Scientist: Let's start with the surface being covered. The target is a META domain-containing protein from Rhodobacterales, and the binder is a nanobody, a single antibody domain that reaches its target mainly through three loops, CDR1 to CDR3. I number both chains sequentially from the first residue shown.
Target sequence: MLRMTLALAILSLPHCGKDETLASYGASGATWQLHSINDQPLGAPVTLQIDGDGKLSGIAPCNSYTATVSVPYPWFEIKDLTATRASCALLEAEGTYFAALLAMTQSEVSGSTLILRTDAGSEMVFKAVE
Starting nanobody: EVQLVESGGGLVQTGGSLRLSCTASGSLFDFLLVGWYRQVPGTQYELVAGILNGSITKYEDSVKGRFTISRDNAKNTLYLQMNSLKPEDTGMYYCAGGVSTKSPDSWGQGTQVTVSS

The predicted pose of the binder on its target:
Amino acid sequence: MLRMTLALAILSLPHCGKDETLASYGASGATWQLHSINDQPLGAPVTLQIDGDGKLSGIAPCNSYTATVSVPYPWFEIKDLTATRASCALLEAEGTYFAALLAMTQSEVSGSTLILRTDAGSEMVFKAVE
Amino acid sequence: EVQLVESGGGLVQTGGSLRLSCTASGSLFDFLLVGWYRQVPGTQYELVAGILNGSITKYEDSVKGRFTISRDNAKNTLYLQMNSLKPEDTGMYYCAGGVSTKSPDSWGQGTQVTVSS
């Protein structure tokens, strides 16, 4: 009888197997605002959010967007980038952001800073929005 | 629904050039990614050259420096200039685009490019 009660409590506990994703290392639940690409500001506001299922979403300069994070932390890869079809004066900046994001292969989360990197050393830096 | 129509394929000798053209029934600006795909054995389609968000060009490594993608907004036309062609460039080339990088949702019928040695 006591062992059946313990099994029910264990089944209700948080799942320990989710600690391998970027979301499990502190990225989930925050809105990340783009600070720089290769130490240069984009000149337009950009947000990025990652949920516990590896779904990525945000607001780019002209459009909202979604993607899937397909690899575990500390790696990074997005697939299936999908965006709305609005046109605005900032489409070139948006294209720069999407191209950079699609190229990233590594991630690092430390406190309120998210850094994405390529193997060649290009970087995107995001800050958590309070 | 955007319809895409390719032209400009043909037979050319190694080292030659071809220019592919693609016209669209809707604005080419409305795609997140629009470009040229070719059919490769073992996979169905591979992006050869694309325009991301109307301005950022992307190329497959094997065609960098030889192929140039461009668009003419007034003519609503997408181009692929193919120079220094090699036998390994032989294939069916498709103009295609969509709102997702997963796969295009609009495809042309394809145009054959054949490079003889």
What does the nanobody sit on?

Colleague: It covers a loop running from Asp80 to Arg85 and one face of a helix from Leu91 to Leu102. The surface is mixed: Leu81, Ala83, Phe98 and Ala99 are greasy, while Asp80, Arg85, Glu92 and Glu94 are charged. In the starting model, the binder's Leu32 (CDR1) packs against Leu81, Ala83 and Phe98. From CDR2, Leu52 and Asn53 reach the helix. CDR3 runs along the loop, with Val99 and Thr101 pairing backbone to backbone with Ala83 and Leu81. No measured affinities stand behind any of this; the structures and the binding outcomes are all computed.

Scientist: Leu32Phe, in CDR1: keep or toss, on predicted binding?

Colleague: Toss; predicted binding worsens by a large margin, and the working design stays as it is. Leu32 fills a greasy spot between Leu81, Ala83 and Phe98. The mutant gives no reliable modelled pose, so there are no new contacts to compare. Phenylalanine is also greasy but bulkier, so size may be the problem.

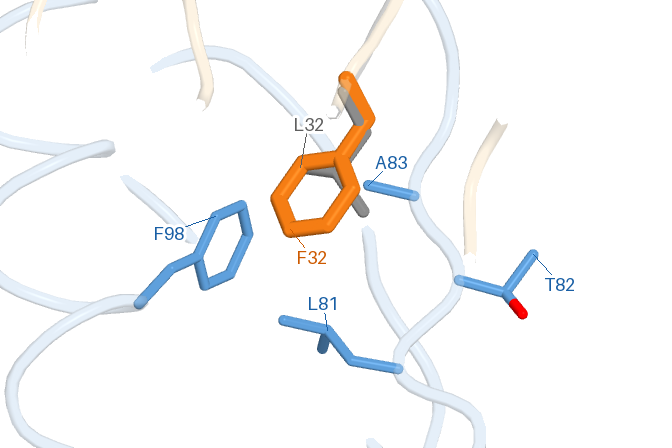
Close-up of Leu32Phe laid onto the earlier design's pose, with the old side chain gray, the new one orange, and the target's Leu81, Thr82, Ala83 and Phe98 blue. The close-ups each come from a single predicted structure, whose polar contacts are dashed; the text counts only contacts that most of the models share.

Scientist: Next, a double mutant: Phe31Leu in CDR1 with Ile56Leu in CDR2. How would you describe the impact on binding?

Colleague: Negative, most likely; it is predicted to bind less well, so neither substitution is carried forward. Residue 31 only grazes the target's Arg85, before and after. At 56, isoleucine rests on Gly95, whereas leucine shifts to Ala99. That lost contact with Gly95 may matter, but the pair can't tell us which substitution does the harm.

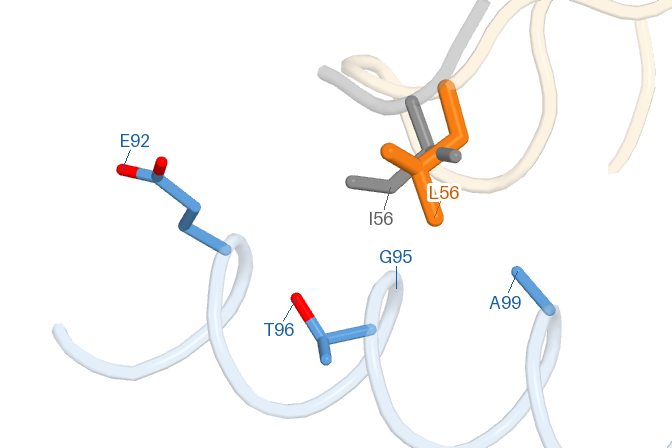
Close-up of Ile56Leu beside the target's Glu92, Gly95, Thr96 and Ala99.

Scientist: Does the Asn53Ser, Ile56Ser variant, both in CDR2, bind the target less well than the working design?

Colleague: No, about as well, by prediction; the working design is kept. That is surprising from the contacts. Asn53 hydrogen-bonds to Glu94 and to the backbone of Leu91, and Ser53 only skims that area. Ser56 is loosely placed too. Elsewhere, the binder's Asp105 gains a salt bridge with the target's Arg85, which may compensate.

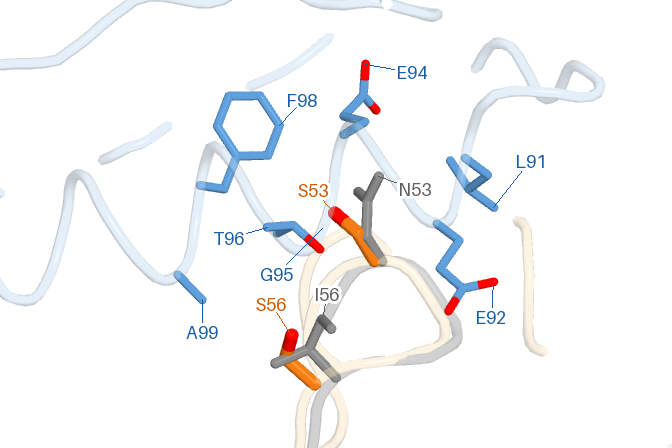
Close-up of Asn53Ser and Ile56Ser with the target's Leu91, Glu92, Glu94, Gly95, Thr96, Phe98 and Ala99.

Scientist: Ser55Ala in CDR2 together with Thr101Asp in CDR3. Expected to be affinity-enhancing or affinity-reducing?

Colleague: Expected to be strongly reducing, so both are dropped. Ser55 has only a light touch on Leu91 and Glu92. Thr101 does more: its backbone pairs with Leu81's, and its side chain also hydrogen-bonds to that backbone. The mutant has no dependable pose. Aspartate brings a negative charge close to the target's Asp80, which could be repulsive, though the two substitutions aren't separated.

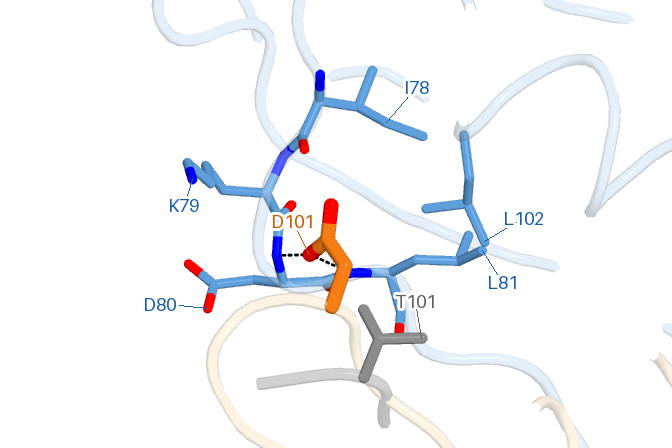
Close-up of Thr101Asp near the target's Ile78, Lys79, Asp80, Leu81 and Leu102.

Scientist: Asn53Gly with Ile56Gly, back in CDR2: keep or toss?

Colleague: Toss; the pair is predicted to bind worse, and the working design is unchanged. Gly53 loses the hydrogen bonds to Glu94 and Leu91 and merely brushes Gly95. Gly56 has no steady contact at all. Glycine has no side chain to replace what was there, a likely reason for the drop, but the share owed to each position is unknown.

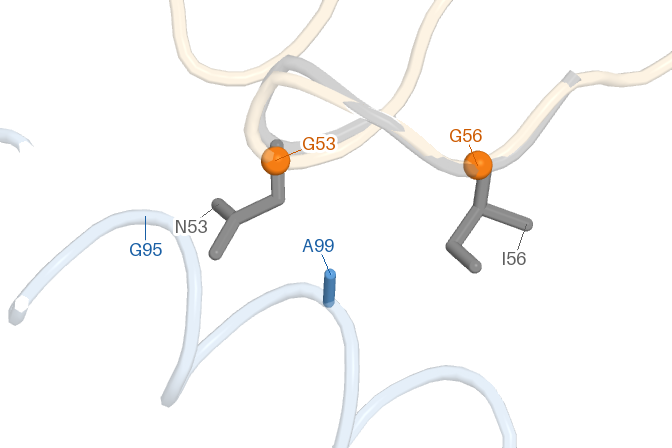
Close-up of Asn53Gly and Ile56Gly, with the old binder laid onto the new pose and the target's Gly95 and Ala99 shown.

Scientist: Now CDR1 again, Phe31Glu plus Leu32Val. How would you describe their impact?

Colleague: Negative, most likely, and large; neither is adopted. On paper, a glutamate near the target's Arg85 looks attractive, since the charges are opposite. Yet no trustworthy pose emerges. Valine is smaller than leucine and may underfill the spot by Leu81, Ala83 and Phe98, but the glutamate could equally be to blame.

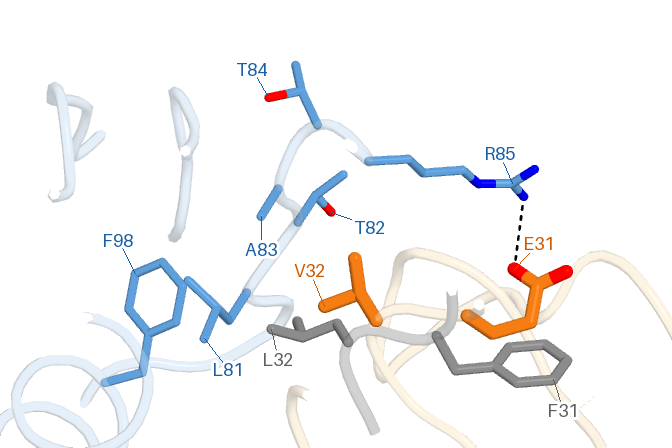
Close-up of Phe31Glu and Leu32Val with the target's Leu81, Thr82, Ala83, Thr84, Arg85 and Phe98.

Scientist: Does the Val99Ile variant, in CDR3, bind less well than the working design?

Colleague: No, just about as well, by prediction, so the working design keeps its valine. The backbone pairing with Ala83 survives, as does the packing on Arg85. Isoleucine adds contact with Thr82, with no visible payoff. Both side chains are greasy and similar in shape, which probably explains the tie.

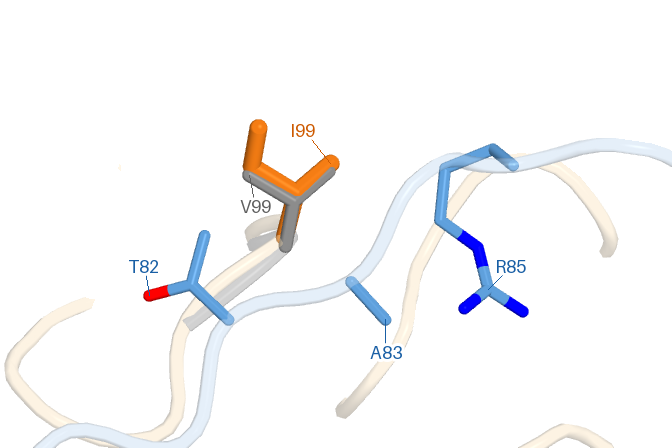
Close-up of Val99Ile beside the target's Thr82, Ala83 and Arg85.

Scientist: And Leu32Gly, in CDR1? Expected to enhance affinity or reduce it?

Colleague: Expected to reduce it, by a lot; Leu32 stays. Glycine removes the whole side chain that meets Leu81, Ala83 and Phe98. The mutant's pose can't be trusted, so the new contacts are unknown, but an empty greasy spot is a plausible cause.

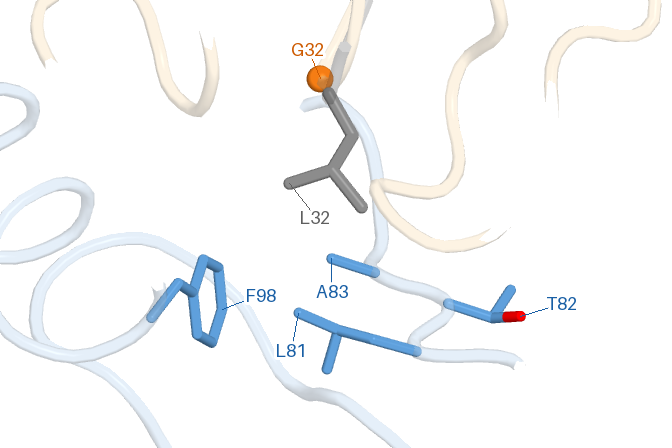
Close-up of Leu32Gly laid onto the earlier design's pose, with the target's Leu81, Thr82, Ala83 and Phe98.

Scientist: Lys102Ser, near the end of CDR3: keep or toss?

Colleague: Keep; predicted binding improves, and Ser102 enters the working design. Lys102 lies against the target's Asp80, but no salt bridge is modelled despite the opposite charges. Serine still packs there and also hydrogen-bonds to Asp80's side chain and backbone. Ser100 gives up its hydrogen bond to Leu81's backbone and its packing on Thr82, so the gain has a cost. A short polar side chain seems to suit this spot better than a long charged one.

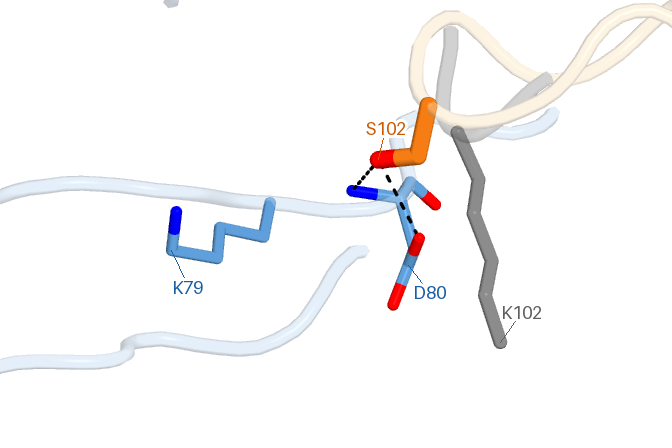
Close-up of Lys102Ser at the target's Lys79 and Asp80.

Scientist: With Ser102 in place, how would you describe the impact of Leu52Phe in CDR2?

Colleague: Negative, most likely, and severe; Leu52 is retained. Leucine packs on Phe98, Ala99 and Leu102, while phenylalanine keeps only the last two. Other contacts slip as well: the Phe29 backbone's hydrogen bond to Arg85 and the packing of Leu32 on Arg85 and of Asn53 on Glu94. The larger ring probably doesn't fit without disturbing its neighbours.

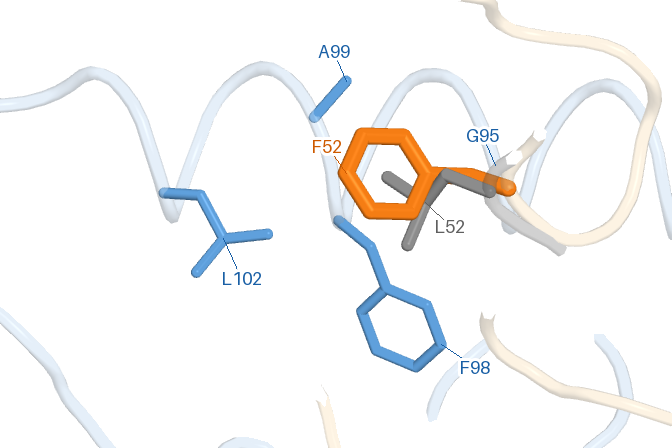
Close-up of Leu52Phe with the target's Gly95, Phe98, Ala99 and Leu102.

Scientist: Asn53Ser by itself this time. Does it bind less well than the working design?

Colleague: Yes, less well, by prediction, so asparagine stays. Asn53 now hydrogen-bonds to Arg85, Glu94 and the backbone of Leu91. Serine is shorter and only grazes the helix, which likely costs those bonds. Asp105 again gains its salt bridge with Arg85, but here it doesn't rescue the mutant. The earlier serine pair came out level, in a different background and with residue 56 changed too, so the two results don't line up neatly.

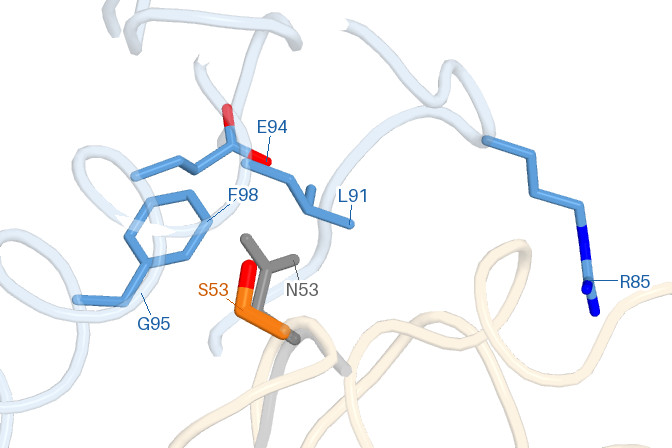
Close-up of Asn53Ser with the target's Arg85, Leu91, Glu94, Gly95 and Phe98.

Scientist: Asn53Lys would put a positive charge near Glu94. Expected to be enhancing or reducing?

Colleague: Expected to be strongly reducing; the working design is untouched. The lysine does form a salt bridge with Glu94 and packs on Leu91. But the whole pose shifts, the asparagine's hydrogen bonds vanish, and Leu32 loses its packing on Ala83 and Arg85. One new charge pair apparently doesn't repay that disruption.

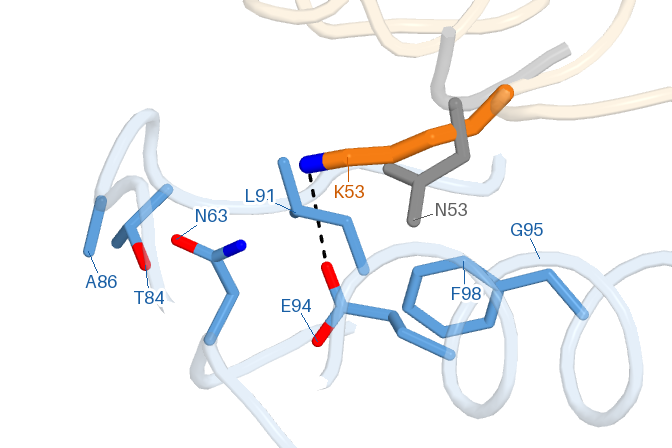
Close-up of Asn53Lys with the target's Asn63, Thr84, Ala86, Leu91, Glu94, Gly95 and Phe98.

Scientist: Phe29Ser and Asp30Leu together, both in CDR1: keep or toss?

Colleague: Keep; the pair is predicted to bind better, and both join the working design. The contacts don't explain why. Phe29's backbone hydrogen bond to Arg85 is lost, and Ser29 and Leu30 each make only slight contact with that arginine. Nor can we say which substitution helps.

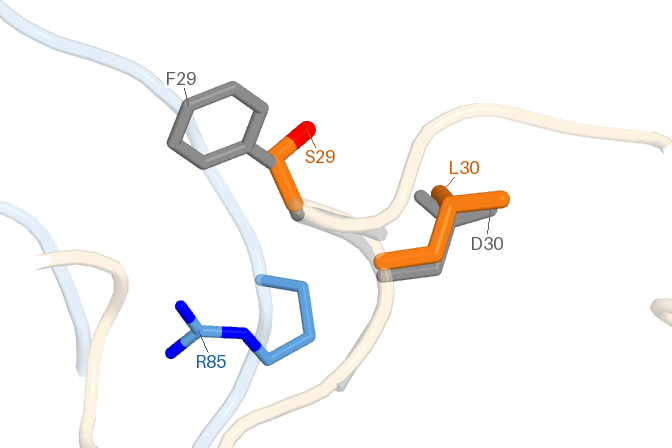
Close-up of Phe29Ser and Asp30Leu near the target's Arg85.

Scientist: Leu32Phe again, now in this updated background. How would you describe its impact?

Colleague: Negative, most likely, and again large; Leu32 remains. This time the pose is readable. Phenylalanine still packs on Leu81, Ala83, Arg85 and Phe98, losing only Thr82. So the contact list looks nearly intact, and it doesn't account for so big a drop. A strained fit for the bulkier ring is possible.

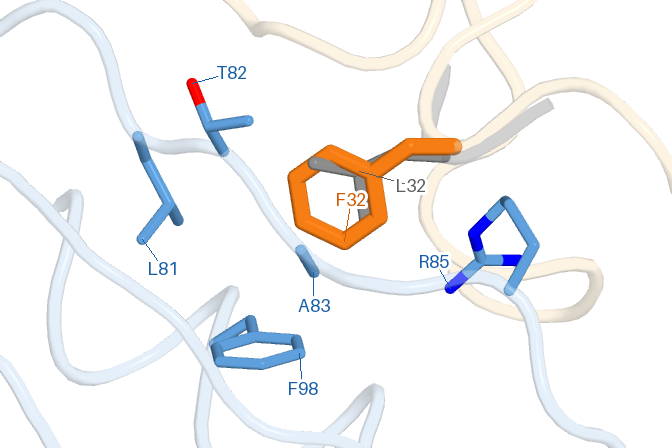
Close-up of Leu32Phe with the target's Leu81, Thr82, Ala83, Arg85 and Phe98.

Scientist: Does the Ser29Tyr, Ser55Gly variant, spanning CDR1 and CDR2, bind less well than the working design?

Colleague: Yes, far less well, by prediction; both serines stay. Tyr29 gains packing on Leu91, and Leu30 now engages Arg85. Meanwhile Leu32 loses Thr82, Ala83 and Arg85, and Gly55 drops the faint contact Ser55 had with Glu92. The bulky tyrosine may pull CDR1 out of place, though the glycine's part is unresolved.

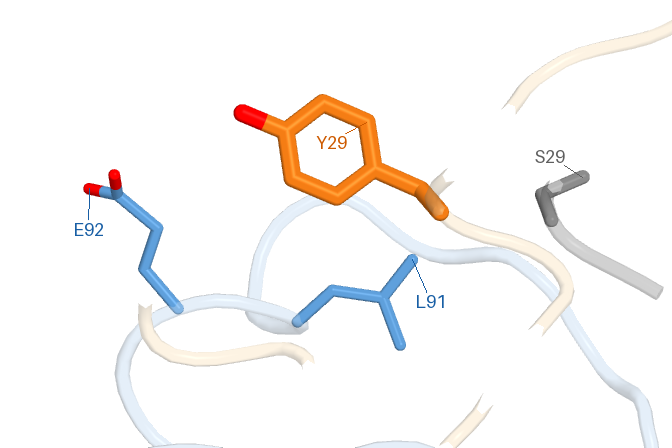
Close-up of Ser29Tyr with the target's Leu91 and Glu92.

Scientist: Val99Ser, in CDR3. Expected to be enhancing or reducing?

Colleague: Expected to be reducing, so Val99 is kept. The backbone pairing with Ala83 persists, but the packing on Arg85 disappears. Serine is smaller and polar, so the lost side-chain contact is the likely cause. Isoleucine, which kept that contact, came out level.

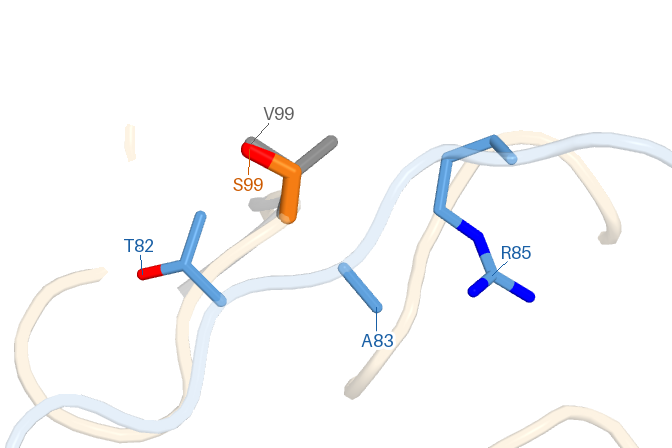
Close-up of Val99Ser with the target's Thr82, Ala83 and Arg85.

Scientist: So where does the working design end up?

Colleague: It carries Phe29Ser, Asp30Leu and Lys102Ser, and it is predicted to bind far better than the starting nanobody.
Final design: EVQLVESGGGLVQTGGSLRLSCTASGSLSLFLLVGWYRQVPGTQYELVAGILNGSITKYEDSVKGRFTISRDNAKNTLYLQMNSLKPEDTGMYYCAGGVSTSSPDSWGQGTQVTVSS

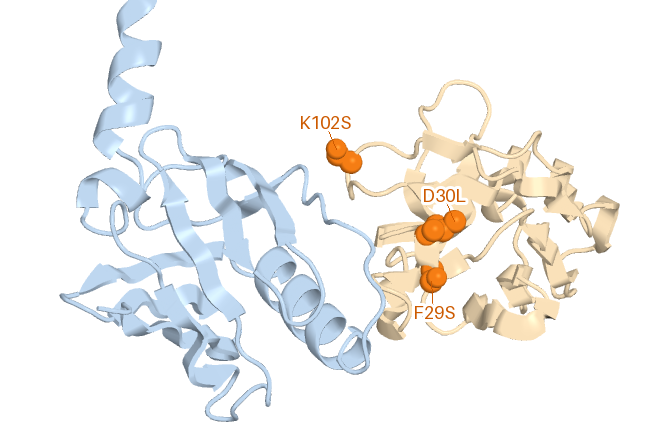
The whole final complex, with the target pale blue, the binder pale orange, and the side chains that differ from the start as orange spheres.

Scientist: What does this target want from a binder, then?

Colleague: The predictions favor these choices. Keep leucine at 32, against Leu81, Ala83 and Phe98: phenylalanine and glycine each cost a lot, and valine failed too, though alongside Phe31Glu. Keep leucine at 52, since phenylalanine disrupts the packing on the helix. At 53, asparagine is the safest choice for its hydrogen bonds with Arg85, Glu94 and Leu91. Lysine does badly there, while serine is worse alone but level in one pair. At 56, isoleucine is reasonable, but it was only ever changed along with another residue.

In CDR3, hold a greasy, branched side chain at 99, valine or isoleucine, beside Arg85. Put a small polar residue at 102 to meet Asp80. Be wary of aspartate at 101, and of tyrosine at 29, though each was tried only in a pair. Serine at 29 with leucine at 30 is favored as a pair, for reasons the contacts leave open. Above all, avoid bulky rings at the two leucine positions, and don't count on a new charge pair to pay for a disturbed fit.